# Designing a helical minibinder against a DUF1842 domain-containing protein

The target is a DUF1842 domain-containing protein from Kordia; the sequence shown may be one domain of it. The binder is a minibinder of 66 residues. Every structure and every binding outcome described here is computed, and none has been measured.

Target sequence: MSTLIIRGTMGSTVNLNSPIVNFNLTADPETHKVHGSVEITLGNPGDKPYKGNVTGTLYATGFKQFVKVISLNGYIPSNNPITPIEFGFNANMGLEADGEGVAGFNFKGQHFEELPVTYKIMEL

Starting design: DEFEELLRRAKSSDSRIVAFFREALIQYEKALREAESGNASPAEIKNKEFQVRLYERILKKLLAEQ

Modelled complex:
Amino acid sequence: MSTLIIRGTMGSTVNLNSPIVNFNLTADPETHKVHGSVEITLGNPGDKPYKGNVTGTLYATGFKQFVKVISLNGYIPSNNPITPIEFGFNANMGLEADGEGVAGFNFKGQHFEELPVTYKIMEL
Amino acid sequence: DEFEELLRRAKSSDSRIVAFFREALIQYEKALREAESGNASPAEIKNKEFQVRLYERILKKLLAEQ
């Protein structure tokens, strides 16, 4: 199977207070390994995005190939350029057939869940 | 209990994918219970709860499809 490029967003773009995670992932369906990057916006006024790298896993159901479960983990640098602090990031998302899904994540001691996902998959 | 019924339904399936998600769900539920009785943070517990719910949803979908 070809390498998959999976790009999308966790969170509601119509809710100003919703956290937003933009993700850009590369996945190997045969090894189940995922790596890529995320950009996290927590919805607080004046808060700058957090950007960092993630790794994880992808499992597919085998039927239709549109139902996938992705787990991501990483350490994301502070958005304050003076501080060398990193924050843990952990996420799980389920991808449905028509480019939609659901996700949850932990970041900076907070938990967010039942976030809508929109995504696209490209084969290389 | 609905969780135990789901695991019974999954156990009777011949599908290797169903078996995989059933085993993962068992392990994630165990990890959740251990976190609840330990020193895990509220956010960590909520993350494990969501993980269990997500795998429950997937397993239910797999059983409904075959």
């Amino acid at each position: 199977m070809s390498t998959l490029i999976i790009r999308g967003t966790m969170g509601s773009t119509v809710n100003l207070n919703s956290p937003i995670v933009n993700f850009n992932l590369t996945a190997d369906p045969e090894t189940h390994k995922v790596h890529g990057s995320v950009e996290i916006t927590l919805g607080n006024p004046g808060d700058k995005p957090y950007k960092g790298n993630v790794t994880g896993t992808l499992y597919a159901t085998g039927f239709k190939q549109f139902v996938k479960v992705i787990s991501l983990n990483g350490y994301i640098p502070s958005n304050n350029p003076i501080t060398p602090i990193e924050f843990g990031f952990n996420a799980n998302m389920g991808l449905e057939a028509d480019g939609e899904g659901v996700a949850g994540f932990n970041f900076k001691g907070q938990h967010f869940e039942e976030l809508p996902v929109t995504y696209k998959i490209m084969e290389l | 209990d609905e969780f135990e019924e789901l695991l019974r339904r999954a156990k009777s399936s011949d599908s290797r994918i169903v078996a995989f998600f059933r085993e993962a769900l068992i392990q994630y539920e165990k990890a959740l219970r251990e976190a609840e009785s330990g020193n895990a943070s509220p956010a960590e517990i909520k993350n494990k709860e969501f993980q269990v719910r997500l795998y429950e949803r997937i397993l239910k979908k797999l059983l409904a499809e075959q």

The starting design places its second and third helices against a site built mainly from target strands, with a few loop residues beside them. From helix 2, binder I17 lies on target T61, F20 on Y59 and F21 on V69. Helix 3 supplies most of the remaining contacts. Its F50 sits among target N92, A103, G104 and E113, next to L54, which covers N92 and M93. Binder R53 and R57 form salt bridges with the acidic pair E113 and E114, while Y55 and I58 rest on V69. Near one end of the helix, the backbone of A43 hydrogen-bonds to N106, N47 touches N106 and K46 lies against H111. Near the other end, E65 lies against F63. The site therefore offers greasy patches, polar asparagines and a negatively charged edge. In each design below, mutations are made to the parent sequence, meaning the best design so far.

1. The first design carries Y55H, in helix 3. In the parent sequence, the aromatic ring of Y55 packs against target V69. When Y55H is applied, predicted contact with the target should weaken, so the parent sequence is kept. The modelled histidine only grazes V69. A likely reason is that histidine's ring is smaller and more polar than tyrosine's, and so covers an aliphatic valine less well.

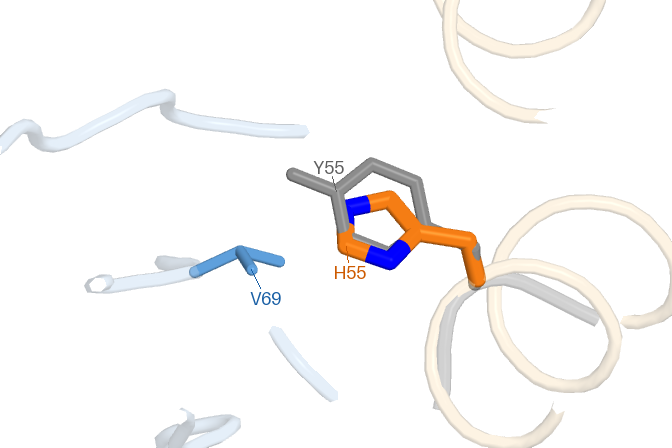
Binder mutation Y55H near target V69, with the old side chain in gray, the new one in orange and the target's residues in blue. Only one of the repeated predictions is pictured each time, with dashes for its possible hydrogen bonds; the text counts only contacts that most of the models share.

2. The next design combines S15H + N47F + L62F. In the parent sequence, S15 is in a loop with no steady target contact, N47 touches target N106, and L62 makes only slight contact with T61. The combination is expected to weaken binding, and the parent sequence again stands. Yet the model shows new contacts: H15 reaches F63, F47 spreads over N90, A91 and N106, and F62 lies on T61 and F63. Binder I58 also gains V67, while E65 loses F63. These contacts do not explain the result, and the three mutations cannot be judged separately.

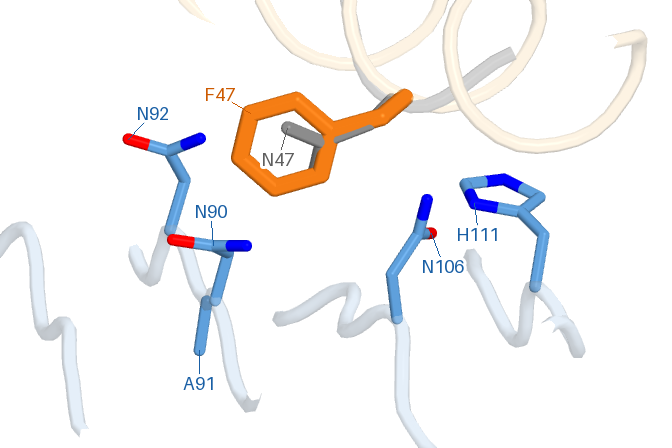
Binder mutation N47F near target N90, A91, N92, N106 and H111.

3. This design tests E44N, in helix 3, where E44 lies at the margin of the interface and only brushes target N106. With E44N, predicted binding comes out about equal to that of the parent sequence, which is retained. The asparagine brushes N106 just as the glutamate did. The mutation removes a negative charge, but the side chain probably has too little contact with the target for that to matter.

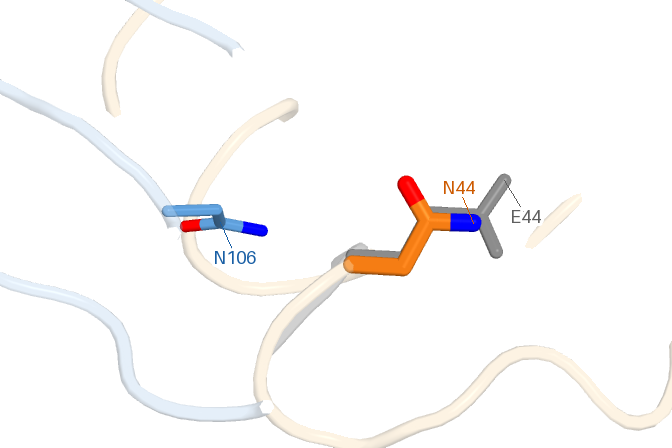
Binder mutation E44N near target N106.

4. Here L62F + E65Y changes two neighbors near the end of helix 3. In the parent sequence, L62 barely meets target T61, while E65 lies against F63. The pair is a predicted loss for binding, so neither mutation is carried forward. In the model, F62 turns up against F66, Y65 keeps the contact with F63, and I58 gains V67. The contact list looks no poorer than before and leaves the loss unexplained. Nor does it show which of the two mutations is responsible.

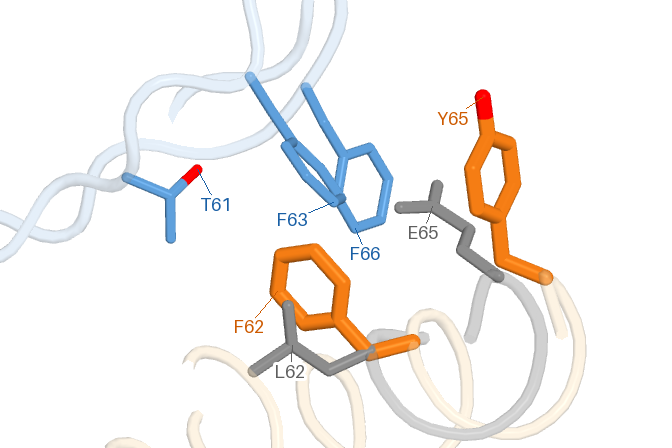
Binder mutations L62F and E65Y near target T61, F63 and F66.

5. F50L is made alone, at the middle of the helix 3 surface. The parent phenylalanine packs among target N92, A103, G104 and E113. When F50L is applied, predicted contact with the target should weaken greatly, and the parent sequence keeps F50. The model no longer settles on a reliable placement for the binder, so no new contacts can be described. Leucine is smaller than phenylalanine and has no aromatic ring, which probably leaves this part of the site poorly filled.

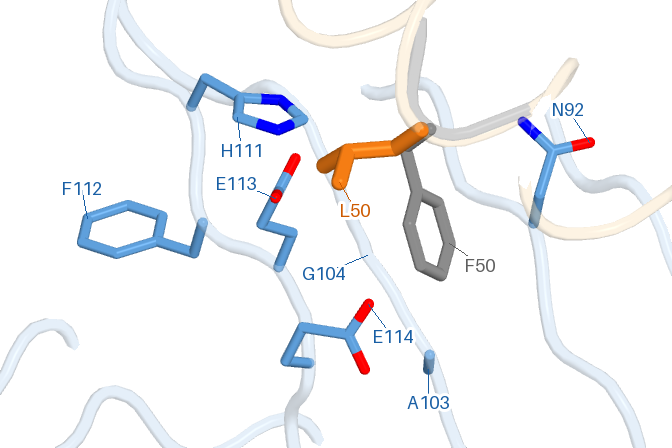
Binder mutation F50L laid onto the earlier design's pose, near target N92, A103, G104, H111, F112, E113 and E114.

6. The next design joins I17L + A43V + R57Q. In the parent sequence, I17 packs on target T61, the backbone of A43 hydrogen-bonds to N106, and R57 forms a salt bridge with E114. The trio is expected to weaken binding greatly, and the parent sequence remains in place. L17 still covers T61. V43 keeps the backbone hydrogen bond and adds contacts with N106, G109 and Q110. Q57, by contrast, merely skims F66. Glutamine carries no charge, so the lost salt bridge may contribute, although the other two mutations could also matter.

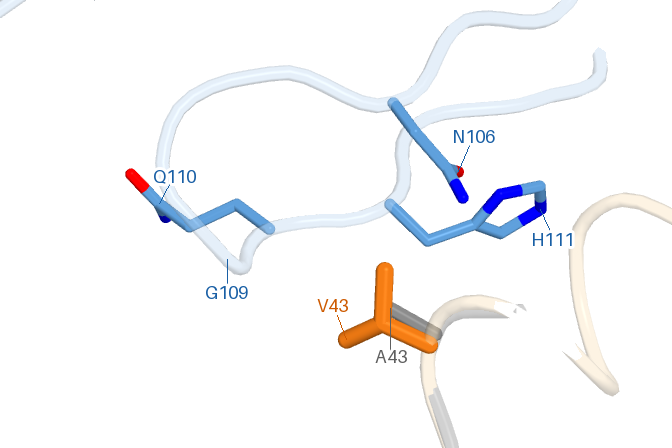
Binder mutation A43V near target N106, G109, Q110 and H111.

7. P42E + L62F pairs a position at the start of helix 3 with one near its end. P42 has no steady contact with the target, and L62 makes its usual slight contact with target T61. With P42E + L62F, predicted binding comes out weaker than for the parent sequence, which is kept. E42 still meets nothing on the target, and F62 only grazes V67. Elsewhere, L54 gains G94 but E65 loses F63. The poor contact of F62 suggests that the larger ring finds no good seat here, though P42E is not ruled out as a cause.

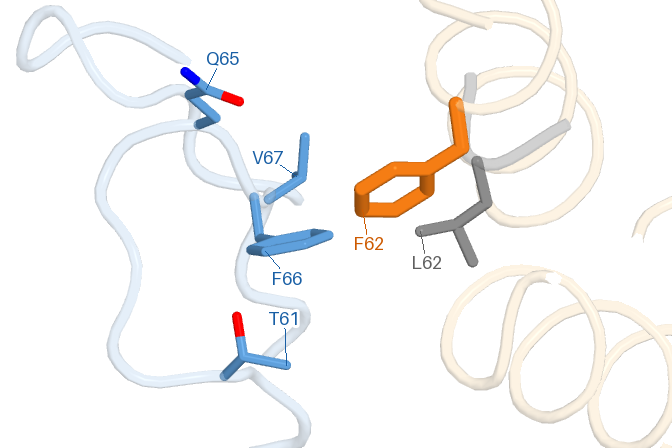
Binder mutation L62F near target T61, Q65, F66 and V67.

8. L62M is a single mutation at the same helix 3 position, where the parent leucine barely reaches target T61. L62M is a predicted gain for binding, and it becomes part of the parent sequence. The modelled methionine packs on both T61 and F63. Its side chain is longer and more flexible than leucine's, which plausibly lets it reach both residues.

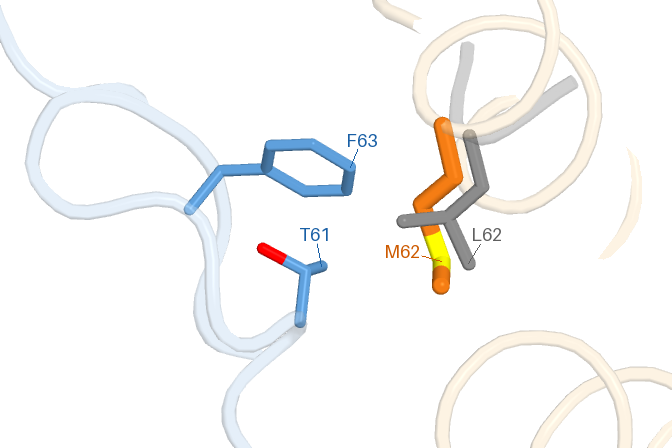
Binder mutation L62M near target T61 and F63.

9. This design applies S15H + E29D + M62F to the new parent sequence. S15 and E29 have no steady target contact, while M62 covers target T61 and F63. When the three are applied, predicted contact with the target should weaken greatly, so M62 stays, along with S15 and E29. H15 and D29 find no steady partner, and F62 keeps T61 but loses F63. That lost contact may be part of the reason, but the combination does not isolate it.

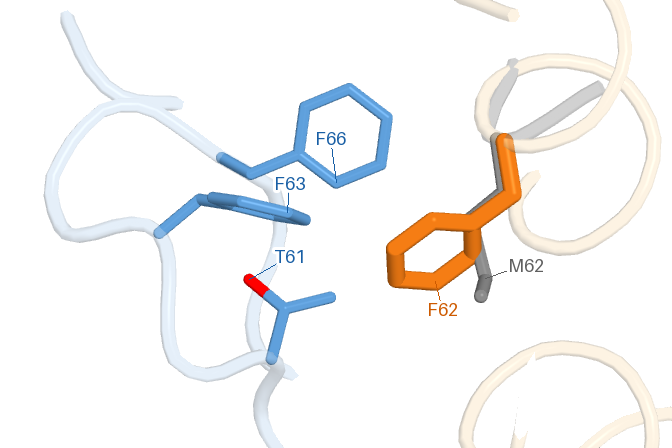
Binder mutation M62F near target T61, F63 and F66.

10. F20Y + K46Q + F50M alters three contact residues together. In the parent sequence, F20 packs on target Y59, K46 on H111, and F50 among N92, A103, G104 and E113. The combination is expected to weaken binding by a wide margin, and the parent sequence is unchanged. The model gives no dependable placement, so the fate of each contact is unknown. Methionine, like leucine, lacks the aromatic ring of F50, which may contribute, but F20Y and K46Q could share the blame.

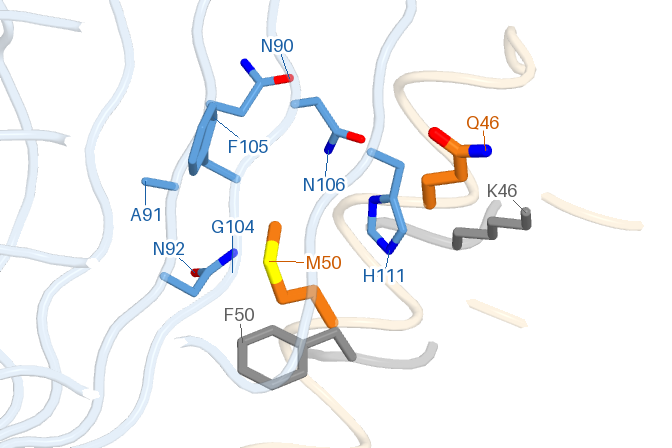
Binder mutations F50M and K46Q near target N90, A91, N92, G104, F105, N106 and H111.

11. K46G + N47F + K61A changes three positions in helix 3. In the parent sequence, K46 packs on target H111 and N47 on N106, while K61 touches V67 and forms a salt bridge with E96. With these mutations, predicted binding comes out stronger than for the parent sequence, and all three are adopted. The backbones of G46 and F47 now hydrogen-bond to H111, F47 covers N90, A91 and N106, and A61 rests on Q65 and F66. Elsewhere, E65 hydrogen-bonds to the backbone of K64, F50 trades N92 for E114, and Q51 also loses N92. The broad nonpolar ring of F47 may help by covering more surface, but the gain belongs to the trio.

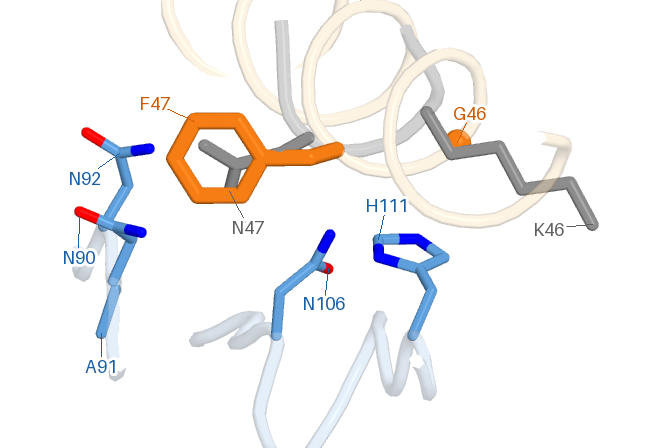
Binder mutations N47F and K46G near target N90, A91, N92, N106 and H111.

12. M62F is now made alone. The parent methionine packs on target T61 and F63. M62F is a large predicted loss for binding, and methionine is retained. F62 holds T61 but not F63. Binder V18 and Q66 also lose F63, and F21 loses Y59. Phenylalanine is bulkier and more rigid than methionine, so it probably fits less well beside F63 in this setting.

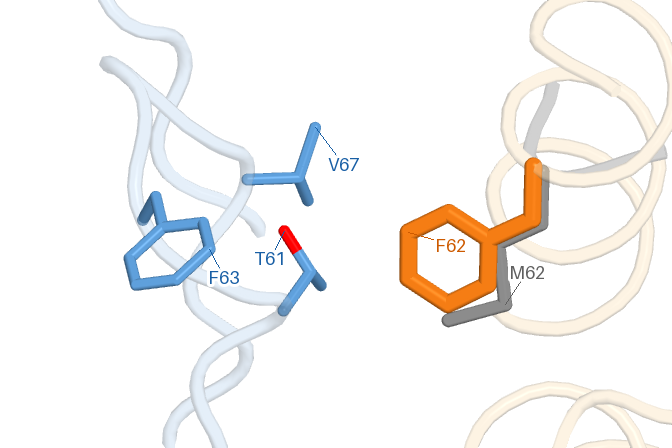
Binder mutation M62F near target T61, F63 and V67.

13. S15H + Y55H joins a loop position to one in helix 3. In the parent sequence, S15 only brushes target F63, and Y55 packs on V69. When both are applied, predicted contact with the target should strengthen, and both histidines enter the parent sequence. H15 now packs on F63, while H55 lightly touches V69 and N92. F50 regains N92 but gives up E114, and Q66 loses F63. The larger, aromatic side chain of H15 may supply the benefit, although the pair leaves this unproven.

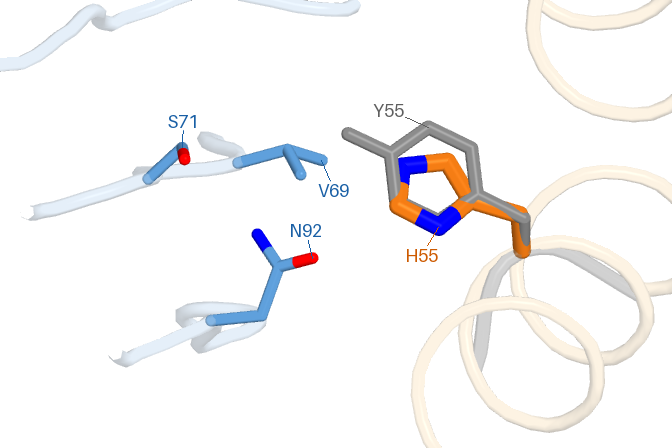
Binder mutation Y55H near target V69, S71 and N92.

14. I45V trims a helix 3 side chain that has no steady contact with the target. I45V is expected to leave binding as it is, and the parent sequence keeps isoleucine. V45 makes no steady contact either. Both residues are nonpolar and similar in shape, so a small change away from the interface plausibly has little effect.

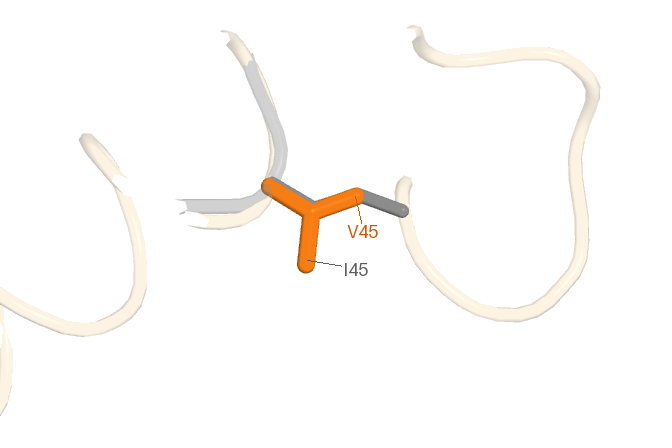
Binder mutation I45V, with no target residue close enough to be drawn.

15. F20L + M62F reshapes two contact positions. In the parent sequence, F20 packs on target Y59 and M62 on T61 and F63. With F20L + M62F, predicted binding comes out about equal to that of the parent sequence, which is not replaced. L20 still covers Y59, and F62 keeps both T61 and F63, though F50 loses N92. The preserved nonpolar contacts probably account for the similar result.

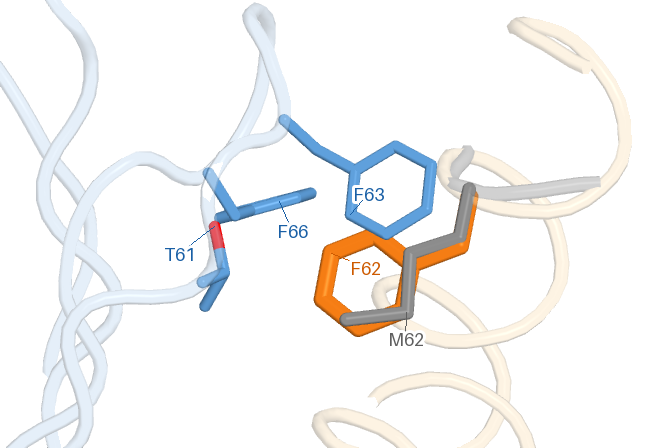
Binder mutation M62F near target T61, F63 and F66.

16. A31S + G38N + M62F combines two positions that have no steady target contact, A31 in helix 2 and G38 in a loop, with M62, which packs on target T61 and F63. The combination is predicted to be binding-neutral, so the parent sequence stays as it was. S31 and N38 remain without steady contact, and F62 again holds both T61 and F63. F50 exchanges N92 for E114. As in the previous design, keeping F63 in contact may be what spares the binding.

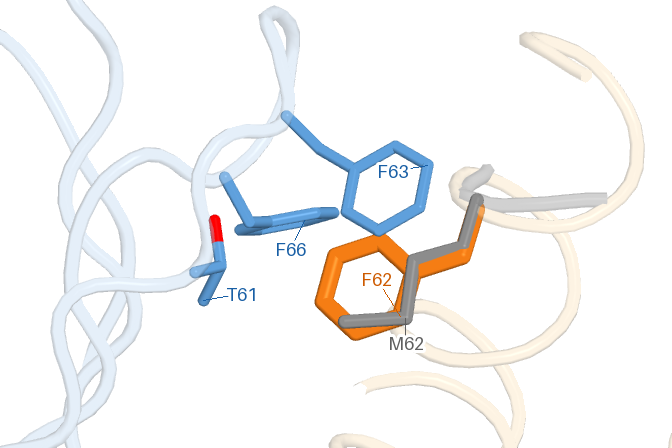
Binder mutation M62F near target T61, F63 and F66.

The best design overall is the one reached with S15H + Y55H, which also carries K46G, N47F, K61A and L62M. Its predicted binding is far stronger than that of the starting design, and its modelled interface is confident.

Final design: DEFEELLRRAKSSDHRIVAFFREALIQYEKALREAESGNASPAEIGFKEFQVRLHERILKAMLAEQ

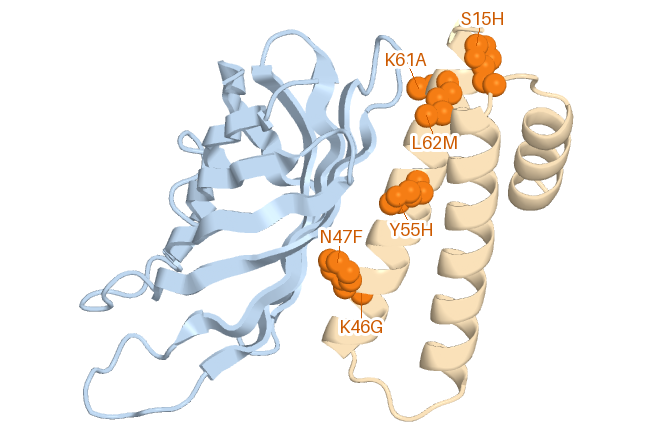
The whole final complex, with the target in pale blue, the binder in pale orange and the side chains that differ from the starting design as orange spheres.

What does this target want from a binder? The predictions favor a large aromatic residue at the center of helix 3. F50 fills the space among target N92, A103, G104 and E113; leucine there is predicted to be far worse, and methionine appears only in a combination that also fails badly. Position 62 favors a long, flexible, nonpolar side chain that reaches T61 and F63. Methionine improves on leucine by itself. Phenylalanine is a large predicted loss when tested alone, yet about neutral in two later combinations where it keeps F63, so it is best treated as dependent on its surroundings.

Around this core, nonpolar residues at positions 17, 20 and 21 suit T61, Y59 and V69. Arginines at 53 and 57 match the negative charges of E113 and E114, and replacing R57 with an uncharged residue looks risky, though that was tried only alongside other mutations. Glycine at 46, phenylalanine at 47 and alanine at 61 are favored as a set; N47F also appears in an earlier losing combination, so it is no guaranteed gain alone. Histidine at 55 is unfavorable by itself in the starting design but acceptable with histidine at 15 in the later one. Positions 44 and 45 tolerate the small changes tried. Above all, the predictions advise against shrinking F50 or giving up contact with F63, and they show that added contacts alone do not ensure a better design.